# Mutating a nanobody against a Psychrosphaera isomerase

Our target was 5-carboxymethyl-2-hydroxymuconate isomerase from Psychrosphaera.

Target sequence: MPHCIIEHSENFNKNIDELISSVFTGAAASELFNENDIKTRTLSYANYQVGKTKSPFIHIAAKILSGRTDEQKAKLSGSILLQMKKLDLGDYILTIEVIDIHRESHAGN

Starting nanobody, numbered sequentially along the chain: EVQLVESGGGLVQAGGSLRLSCVASGIDISKMWLAWYRQPPGNERDWVATIIYSFKLYADSVKGRFTVSRDNAKNTLYLQMNSLEPEDTATYYCWDIKRDIWGQGTLVTVSS

A model of the two together, with the target as the first chain:
């Protein structure tokens, strides 16, 4: 059920496989989910700004059903961060957030 | 200003134990995301252990031998190292994961 969305500057288009693999591995290492339920995908941005610059960036949103504790959410984002830190991607701005999906209105199969 | 200062390193015989300390200043350690790394002589830094709230992770090479913990009253992170091996010889660093702040390191030498 978790959706991991990797938004990144287009300079990382050559790194997609390792981004997907690292984020999946990090989310799985949190031990919060069945691995088969982790959905990981990317969005590439050619047009963006970071402050007054065009610094490379990666922003990861992990969308999960509500009801997890702050500690569980920190385990998730921390596990993803540790995997991302293993990659040698040069200088860039990395951010990770955990977003609650409203459980009572969630629908799917 | 946030600072981390490691201590507790030294020379120990194989099979021995050491407890490393990392004292934080300028911030409350209870909410920090903290890690231990080590740099063996002539090698790159390797991840050892992470603590986030009560959640603890360990590198495979140290599982069962090393324990990470914190004492909020003393604002201190600990690494208890048991059953030390010569391969554990390294400079050990504590790291504030969210702020990207490193301590200056403490040397551990394990003799055979």
């Amino acid at each position: 059920m978790p959706h991991c969305i990797i938004e990144h500057s287009e300079n990382f288009n050559k790194n997609i496989d390792e981004l997907i693999s690292s984020v999946f591995t990090g989310a799985a290492a949190s031990e919060l989910f069945n691995e088969n339920d982790i959905k990981t995908r990317t969005l590439s941005y050619a047009n963006y700004q970071v402050g007054k610059t065009k610094s490379p960036f990666i922003h990861i949103a992990a969308k999960i059903l509500s009801g997890r504790t702050d500690e569980q959410k920190a385990k998730l984002s921390g596990s993803i961060l540790l995997q991302m830190k293993k990659l040698d991607l040069g200088d860039y701005i990395l951010t990770i957030e955990v977003i609650d999906i409203h459980r009572e209105s969630h629908a799917g199969n | 200003e946030v600072q981390l200062v490691e201590s507790g390193g030294g020379l120990v015989q194989a099979g021995g134990s050491l407890r490393l300390s990392c004292v934080a200043s300028g911030i409350d350690i209870s909410k920090m995301w903290l890690a231990w790394y080590r740099q063996p002589p002539g090698n790159e830094r390797d991840w050892v252990a992470t603590i986030i709230y009560s959640f603890k992770l360990y590198a495979d090479s140290v599982k069962g031998r090393f324990t990470v913990s914190r004492d909020n009253a003393k604002n201190t992170l600990y690494l208890q190292m048991n059953s030390l091996e010569p391969e554990d010889t390294a400079t050990y660093y504590c790291w504030d994961i969210k702020r990207d702040i490193w301590g200056q390191g403490t040397l551990v030498t394990v003799s055979s």

Every structure here was generated by a model, and every effect on binding was predicted from those structures rather than measured.

## Mutant 1

We began with Trp33Leu in the nanobody's CDR1 and Ile52Trp in CDR2, which roughly matched the parent sequence in silico. Both original residues lay against Ala74 and Gly78 on a target helix. The smaller Leu33 kept only Gly78, while Trp52 kept both, and the binder's Phe55 gained the target's Glu71. Losses and gains may have cancelled, and we kept the starting sequence.

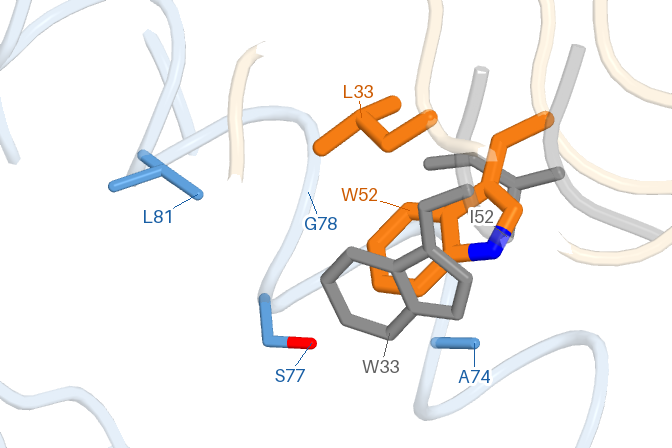
Ile52Trp and Trp33Leu, with old side chains in gray, new ones in orange, and target Ala74, Ser77, Gly78 and Leu81 in blue. Dashes in these pictures mark polar contacts in a single prediction; some don't hold up in repeat predictions, and the text doesn't count them.

## Mutant 2

Lys31Asp and Trp33Phe, both in CDR1, came out about level with the parent sequence and were not retained. Position 31 had no stable contact with either charge. Phe33 covered the target's Ala74 and Gly78 as tryptophan had, so a smaller ring seemed sufficient here.

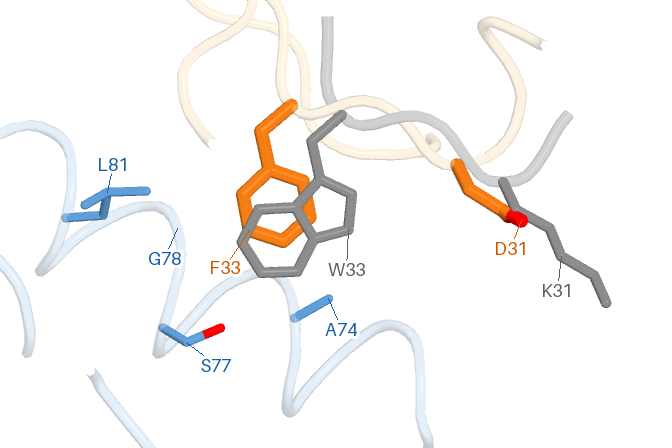
Trp33Phe and Lys31Asp, with target Ala74, Ser77, Gly78 and Leu81.

## Mutant 3

Next came Tyr53His and Leu57Gln in CDR2, and this mutant underperformed in silico. Tyr53 had rested on the target's Glu71 and Ala74, and Leu57 on its Leu82. More polar replacements may have weakened that packing, but the mutant could not be placed reliably, so we had no new contacts to examine.

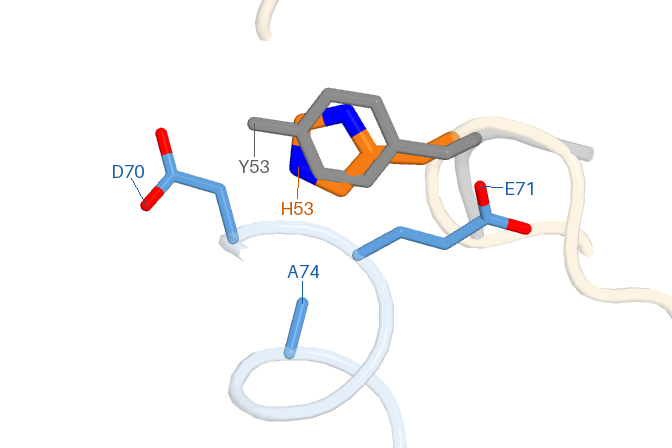
Tyr53His, with target Asp70, Glu71 and Ala74.

## Mutant 4

Trp33Phe returned alongside Ile97Leu in CDR3, and the pair outperformed the parent sequence in silico. Ile97 had only grazed the target's Leu81, whereas Leu97 nestled against both Leu81 and Leu82. Phe33 still covered target Ala74 and Gly78, although the binder's Thr50 lost Leu82.

Why might an isomer matter? Leucine branches farther from the backbone, which plausibly put its bulk within reach of this hydrophobic patch. Mutant 2 hinted that position 97 mattered more than 33, without strictly isolating it. We carried both mutations forward.

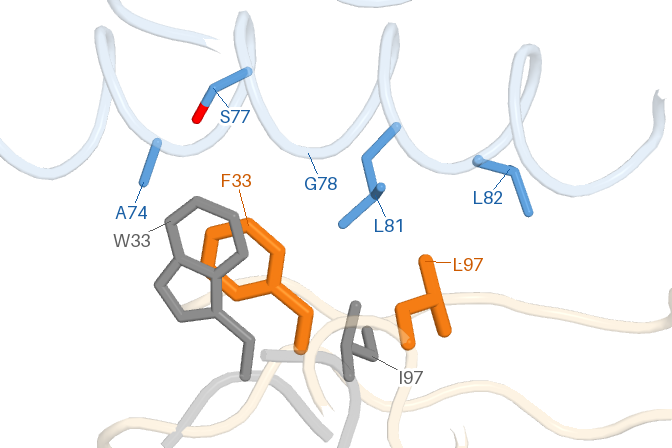
Trp33Phe and Ile97Leu, with target Ala74, Gly78, Leu81 and Leu82.

## Mutant 5

With Ser54His in CDR2 and Lys98Leu in CDR3, the nanobody underperformed the new parent sequence. Ser54 had hydrogen-bonded to the target's Glu71 through both backbone and side chain. His54 still bonded to Glu71 and leaned on it, but lacked the backbone bond, while the binder's Phe55 traded target Ser30 for Glu71. Position 98 merely brushed target Leu81 either way, so the CDR2 changes seemed the likelier cause.

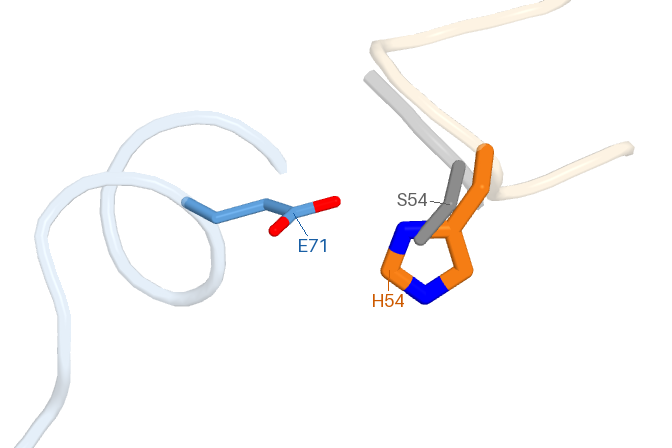
Ser54His, with target Glu71.

## Mutant 6

Ser54Phe with Leu97Ala underperformed by a wide margin in silico, and gave no trustworthy structure. Phenylalanine lacked the hydroxyl that had bonded to the target's Glu71, and alanine was probably too short to reach its Leu81 and Leu82. Either could have contributed.

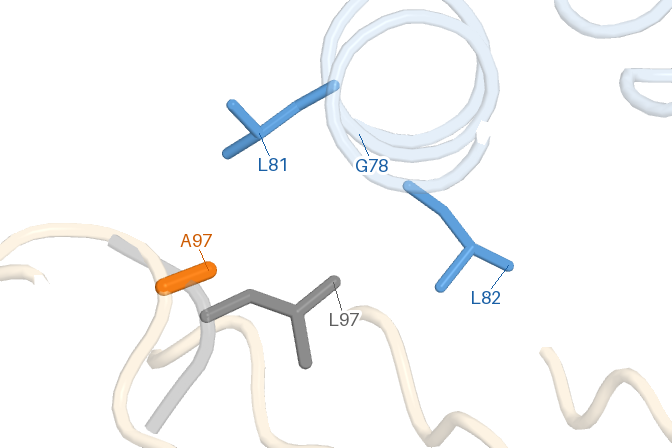
Leu97Ala, with target Gly78, Leu81 and Leu82.

## Mutant 7

We then came to Tyr53Leu and Leu97Trp, which greatly underperformed the parent sequence. The binding geometry was uncertain, but one mutation removed the ring lying on the target's Glu71 and Ala74, and the other may have crowded its Leu81 and Leu82.

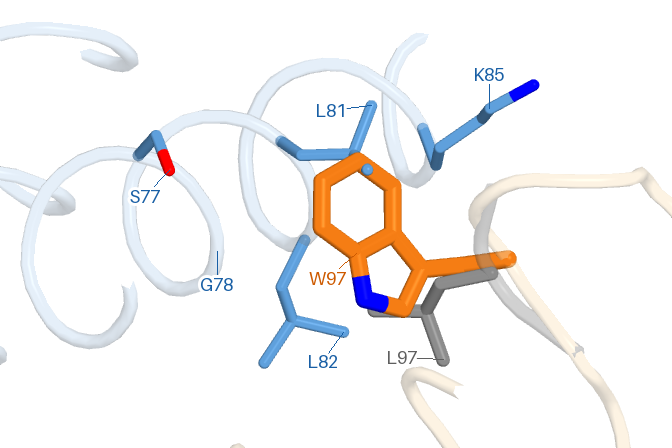
Leu97Trp, laid onto the parent's pose, with target Gly78, Leu81, Leu82 and Lys85.

## Mutant 8

Phe55Tyr in CDR2 and Asp100Gly in CDR3 underperformed in silico. Tyr55 stayed against the target's Lys75 and hydrogen-bonded to the backbone of its Ala29, but gave up the parent's contact with Ser30. Gly100 lost a marginal contact with target Lys85. The new hydrogen bond apparently did not make up for altered packing or the loss of a negative charge near that lysine.

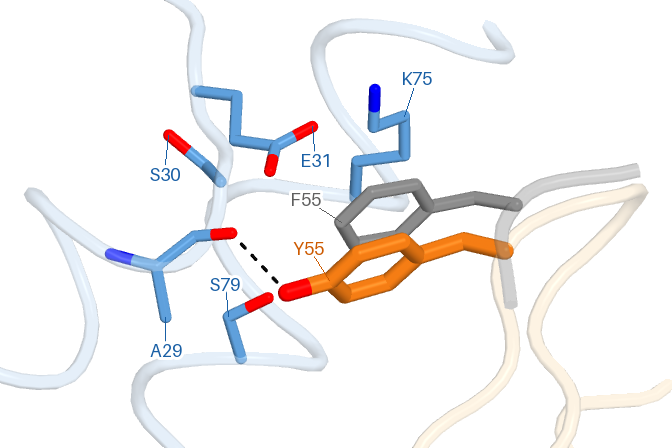
Phe55Tyr, with target Ala29, Ser30, Glu31 and Lys75.

## Mutant 9

Combining Phe33Thr with Leu97Trp gave a mutant that underperformed badly in silico. No dependable complex emerged. Threonine offered much less surface to cover the target's Ala74 and Gly78, and tryptophan may again have been too bulky beside its Leu81 and Leu82, although Trp97 was never tested alone.

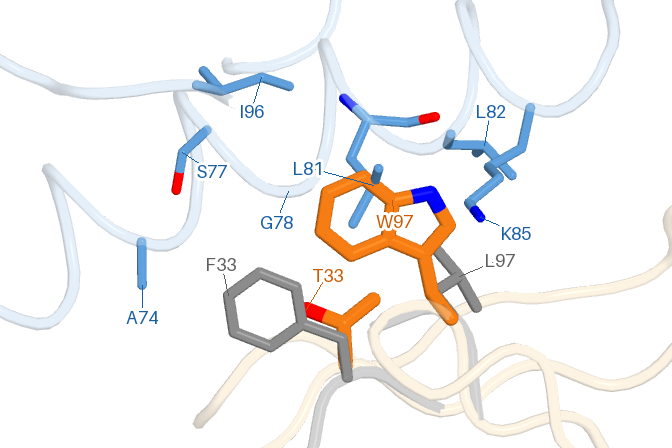
Leu97Trp and Phe33Thr, laid onto the parent's pose, with target Ala74, Gly78, Leu81 and Leu82.

## Mutant 10

Phe33Leu and Phe55Glu heavily underperformed the parent sequence, leaving the pose unresolved. Leu33 had been tolerated in mutant 1, though alongside Trp52. Glu55 replaced a ring that had touched the target's Ser30 and Lys75. You might expect it to pair with that lysine, but burying a charge near the target's Glu31 may have been costly.

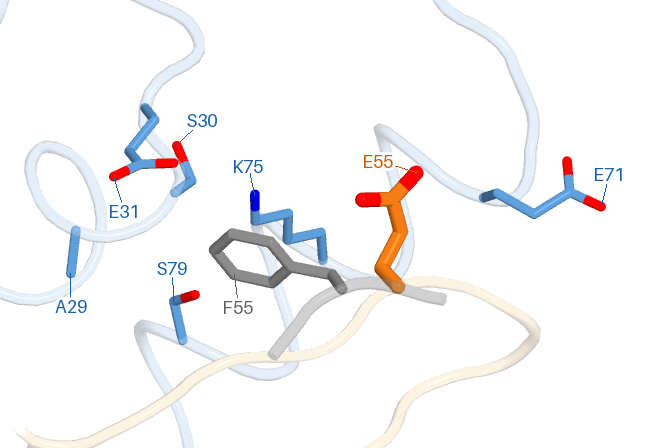
Phe55Glu, with target Ser30, Glu31, Glu71 and Lys75.

## Mutant 11

Ser54Gly with Leu97Met performed on a par with the parent sequence, which we kept. Flexible, hydrophobic methionine preserved the contacts with the target's Leu81 and Leu82. Glycine lost the hydrogen bonds to target Glu71, which suggested they were dispensable and that a missing bond alone did not explain mutant 5.

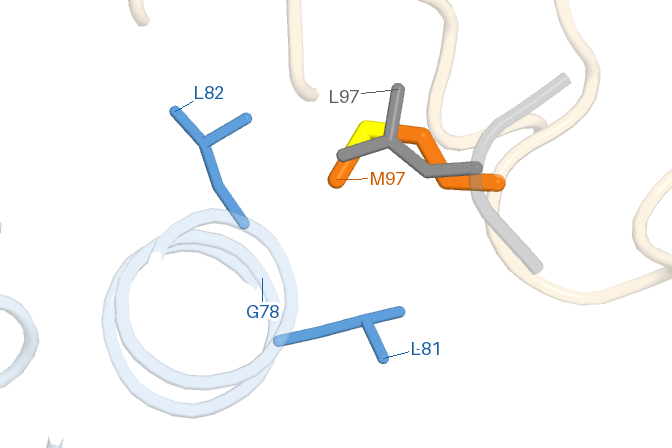
Leu97Met, with target Gly78, Leu81 and Leu82.

## Mutant 12

The adjacent mutations Ser54Asp and Phe55Leu outperformed the parent sequence by a wide margin in silico. Asp54 exchanged hydrogen bonds to the target's Glu71 for a salt bridge with its Lys75, apparently tolerating Glu71's nearby negative charge. Leu55 kept target Ser30 and Lys75 and added Glu31, in a loop.

Elsewhere, the binder's Thr50 regained target Leu82 and its Leu57 reached Ala29, while Ile52 left Ala74. Charge pairing and a better fit may both have helped, and both mutations entered the parent sequence.

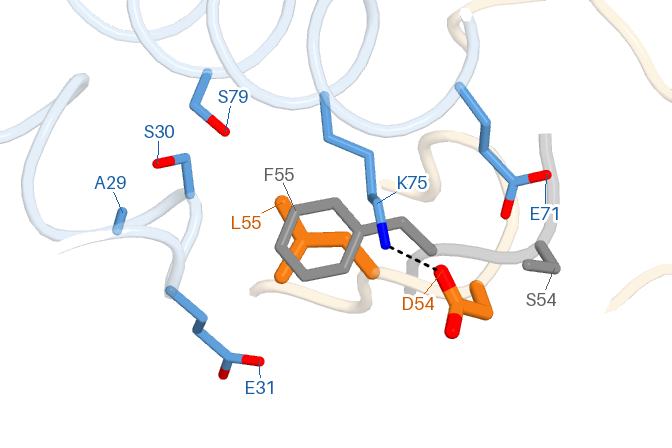
Phe55Leu and Ser54Asp, with target Ser30, Glu31, Glu71 and Lys75.

## Mutant 13

Phe33Trp restored the original CDR1 residue, Trp95Leu changed CDR3, and together they outperformed the parent sequence. Trp33 now spread over the target's Ser77 and Leu81 as well as Ala74 and Gly78. A glycine leaves a helix surface exposed, which can suit a broad ring.

Leu95 gave up tryptophan's contact with target Lys85, but the binder's Leu97 now touched that lysine and Asp100 formed a salt bridge with it. Perhaps removing bulk let CDR3 settle differently, which could explain why Trp33 had shown no advantage earlier. We carried both mutations forward.

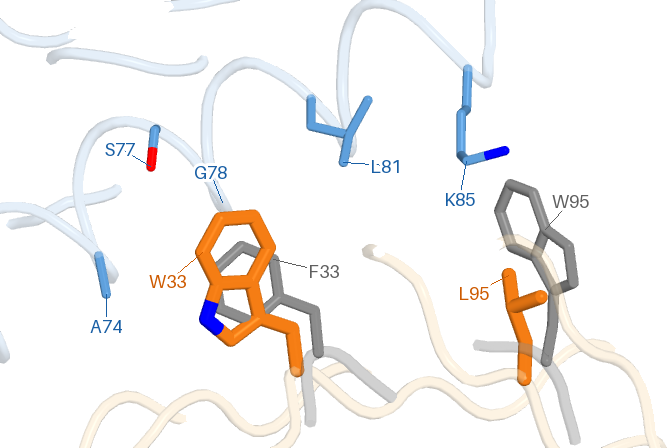
Phe33Trp and Trp95Leu, with target Ala74, Ser77, Gly78, Leu81 and Lys85.

## Mutant 14

Against this parent sequence, Thr50Tyr and Tyr53Asp in CDR2 underperformed severely. Without a reliable structure, we could only infer why. Tyrosine may have been too large where Thr50 met the target's Leu82, and Asp53 put a negative charge where a ring had rested on its Glu71.

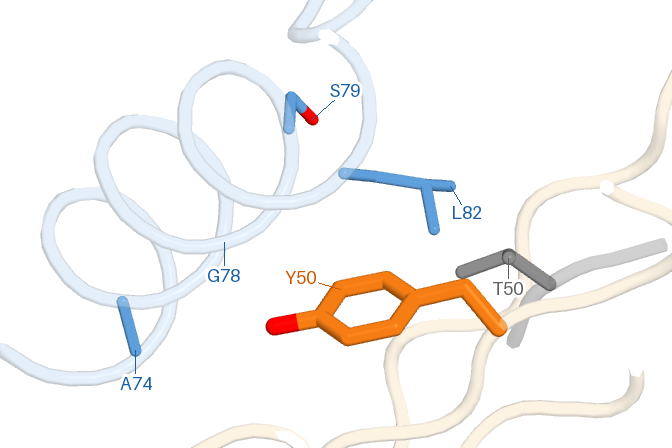
Thr50Tyr, with target Ala74, Gly78, Ser79 and Leu82.

## Mutant 15

Tyr53Ile and Leu55Tyr greatly underperformed in silico. Ile53 held on to the target's Glu71 but lost Ala74. Tyr55 stayed on target Lys75, yet left Ser30 and Glu31 for Glu71 and Gln72.

The binder's Asp54 lost its salt bridge, Leu57 lost target Ala29, and framework Trp47 lost target Lys86, although Ile52 regained Ala74. The pair seemed to have disturbed the interface well beyond the mutated sites.

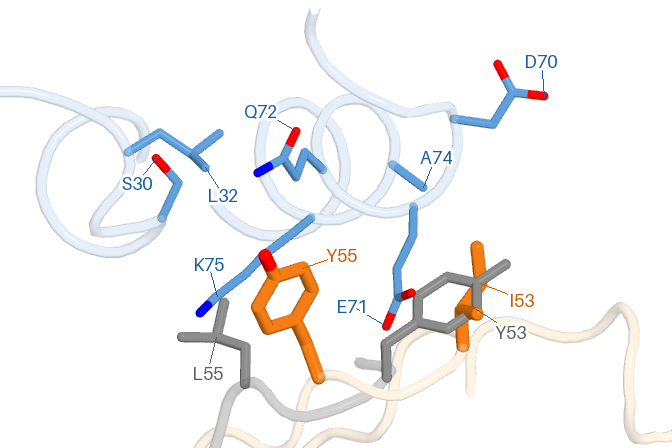
Leu55Tyr and Tyr53Ile, with target Ser30, Glu71, Gln72, Ala74 and Lys75.

## Mutant 16

What about Asp54Asn with Leu97Val? This mutant underperformed by a large margin. Neutral Asn54 offered the target's Lys75 a hydrogen bond in place of a salt bridge. The shorter Val97 only skimmed target Leu81, where leucine had engaged Leu81, Leu82 and Lys85.

The binder's Leu55 also lost target Ser30 and Glu31, while Ile52 moved from Lys75 to Ala74 and Leu57 gained Leu82. Both charge and reach probably mattered.

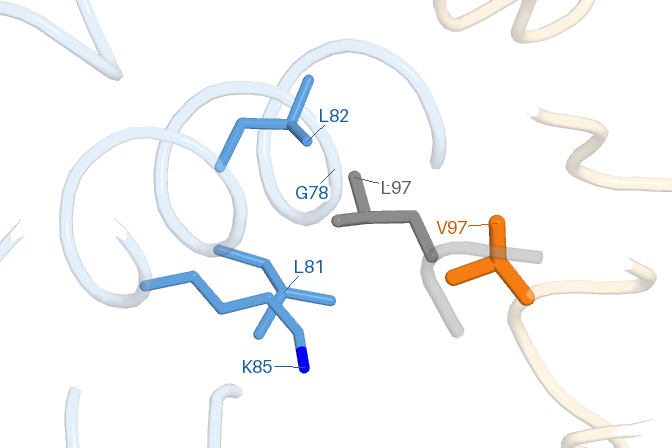
Leu97Val, with target Gly78, Leu81, Leu82 and Lys85.

## Mutant 17

In silico, Ile52Thr with Leu97Ile underperformed sharply, and its placement was uncertain. Threonine brought a smaller, more polar side chain to the target's Lys75 and Gly78. Isoleucine at 97 restored the shape that had scarcely reached target Leu81 at the start, so packing may have suffered at both sites.

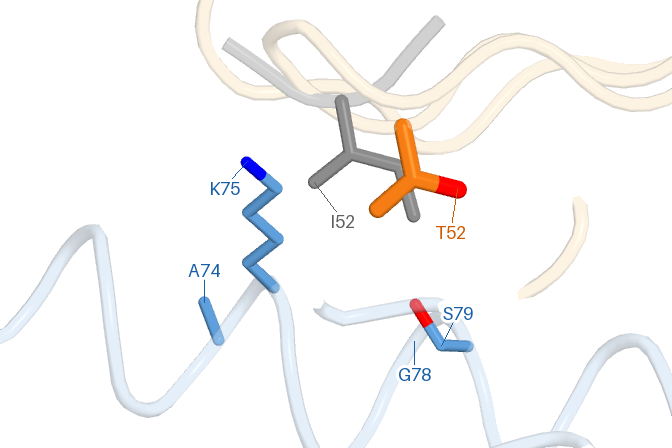
Ile52Thr, with target Ala74, Lys75, Gly78 and Ser79.

## Mutant 18

Ile52Met and Asp54His underperformed the parent sequence. Met52 kept the target's Gly78 but swapped Lys75 for Ala74, and His54 hardly touched Glu71 and made no salt bridge to Lys75. The binder's Leu55 gained Glu71, but its Trp33, Trp47 and Thr50 lost target Leu81, Lys86 and Leu82, respectively. That pattern suggested a looser modelled fit along the helix.

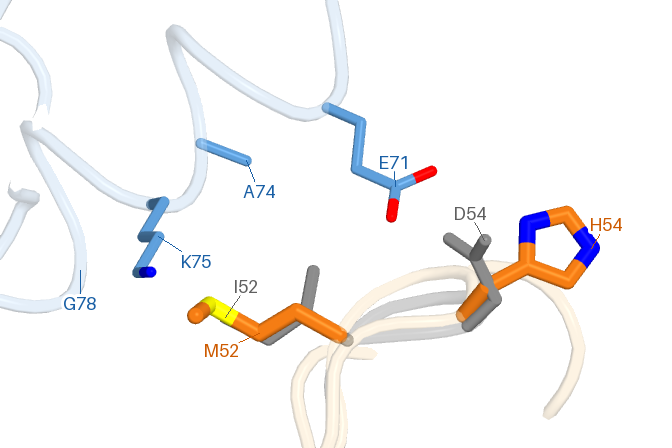
Ile52Met and Asp54His, with the old binder laid onto the new pose, beside target Glu71, Ala74, Lys75 and Gly78.

## Mutant 19

Asp54Ile together with Leu97Thr underperformed heavily in silico, with no credible pose. Isoleucine could not form the salt bridge to the target's Lys75, and short, polar threonine was probably a poor match for its Leu81 and Leu82.

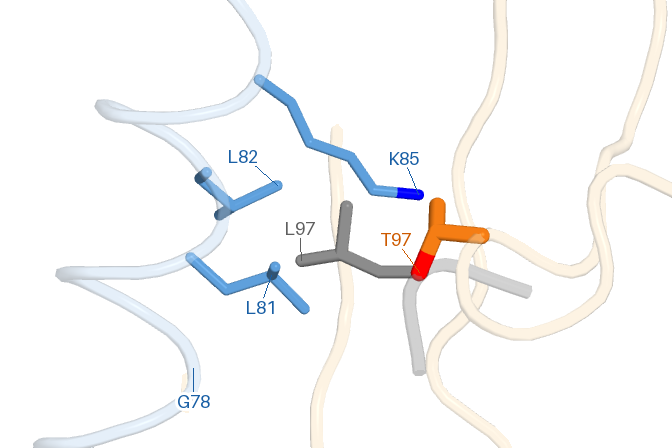
Leu97Thr, with target Gly78, Leu81, Leu82 and Lys85.

## What this target wants from a binder

The best design was mutant 13, which far outperformed the starting nanobody in silico. It carried Ser54Asp, Phe55Leu, Trp95Leu and Ile97Leu, with position 33 back at tryptophan.

Final sequence: EVQLVESGGGLVQAGGSLRLSCVASGIDISKMWLAWYRQPPGNERDWVATIIYDLKLYADSVKGRFTVSRDNAKNTLYLQMNSLEPEDTATYYCLDLKRDIWGQGTLVTVSS

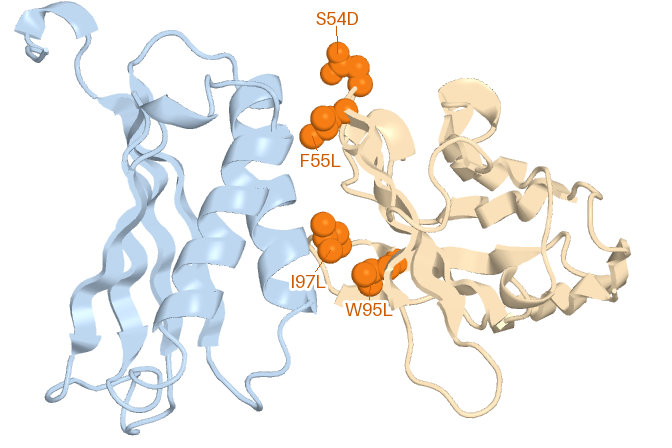
The whole final complex, with the target in pale blue, the binder in pale orange, and side chains that differ from the start as orange spheres.

So what should you take away? The mutations came in pairs, so preferences at single positions remained inferences. The predictions favored hydrophobic cover along the target helix: the binder's broad Trp33 and aliphatic Ile52 over Gly78, its aromatic Tyr53 on Glu71 and Ala74, and its Leu97 against Leu81 and Leu82, where methionine also seemed acceptable. The binder's compact Thr50 and framework Trp47 added packing on Leu82, while Leu55 and Leu57 extended the interface to target Ala29 through Glu31.

They also favored acidic partners for the target's lysines, with Asp54 facing Lys75 and Asp100 facing Lys85, the latter bridge appearing in the design with a smaller residue at 95.

They disfavored mutants that removed the binder's charge at 54, replaced Tyr53, enlarged Thr50, or put tyrosine or glutamate at 55. At position 97, the side chains to avoid appeared to be those that were short, branched close to the backbone, or as bulky as tryptophan.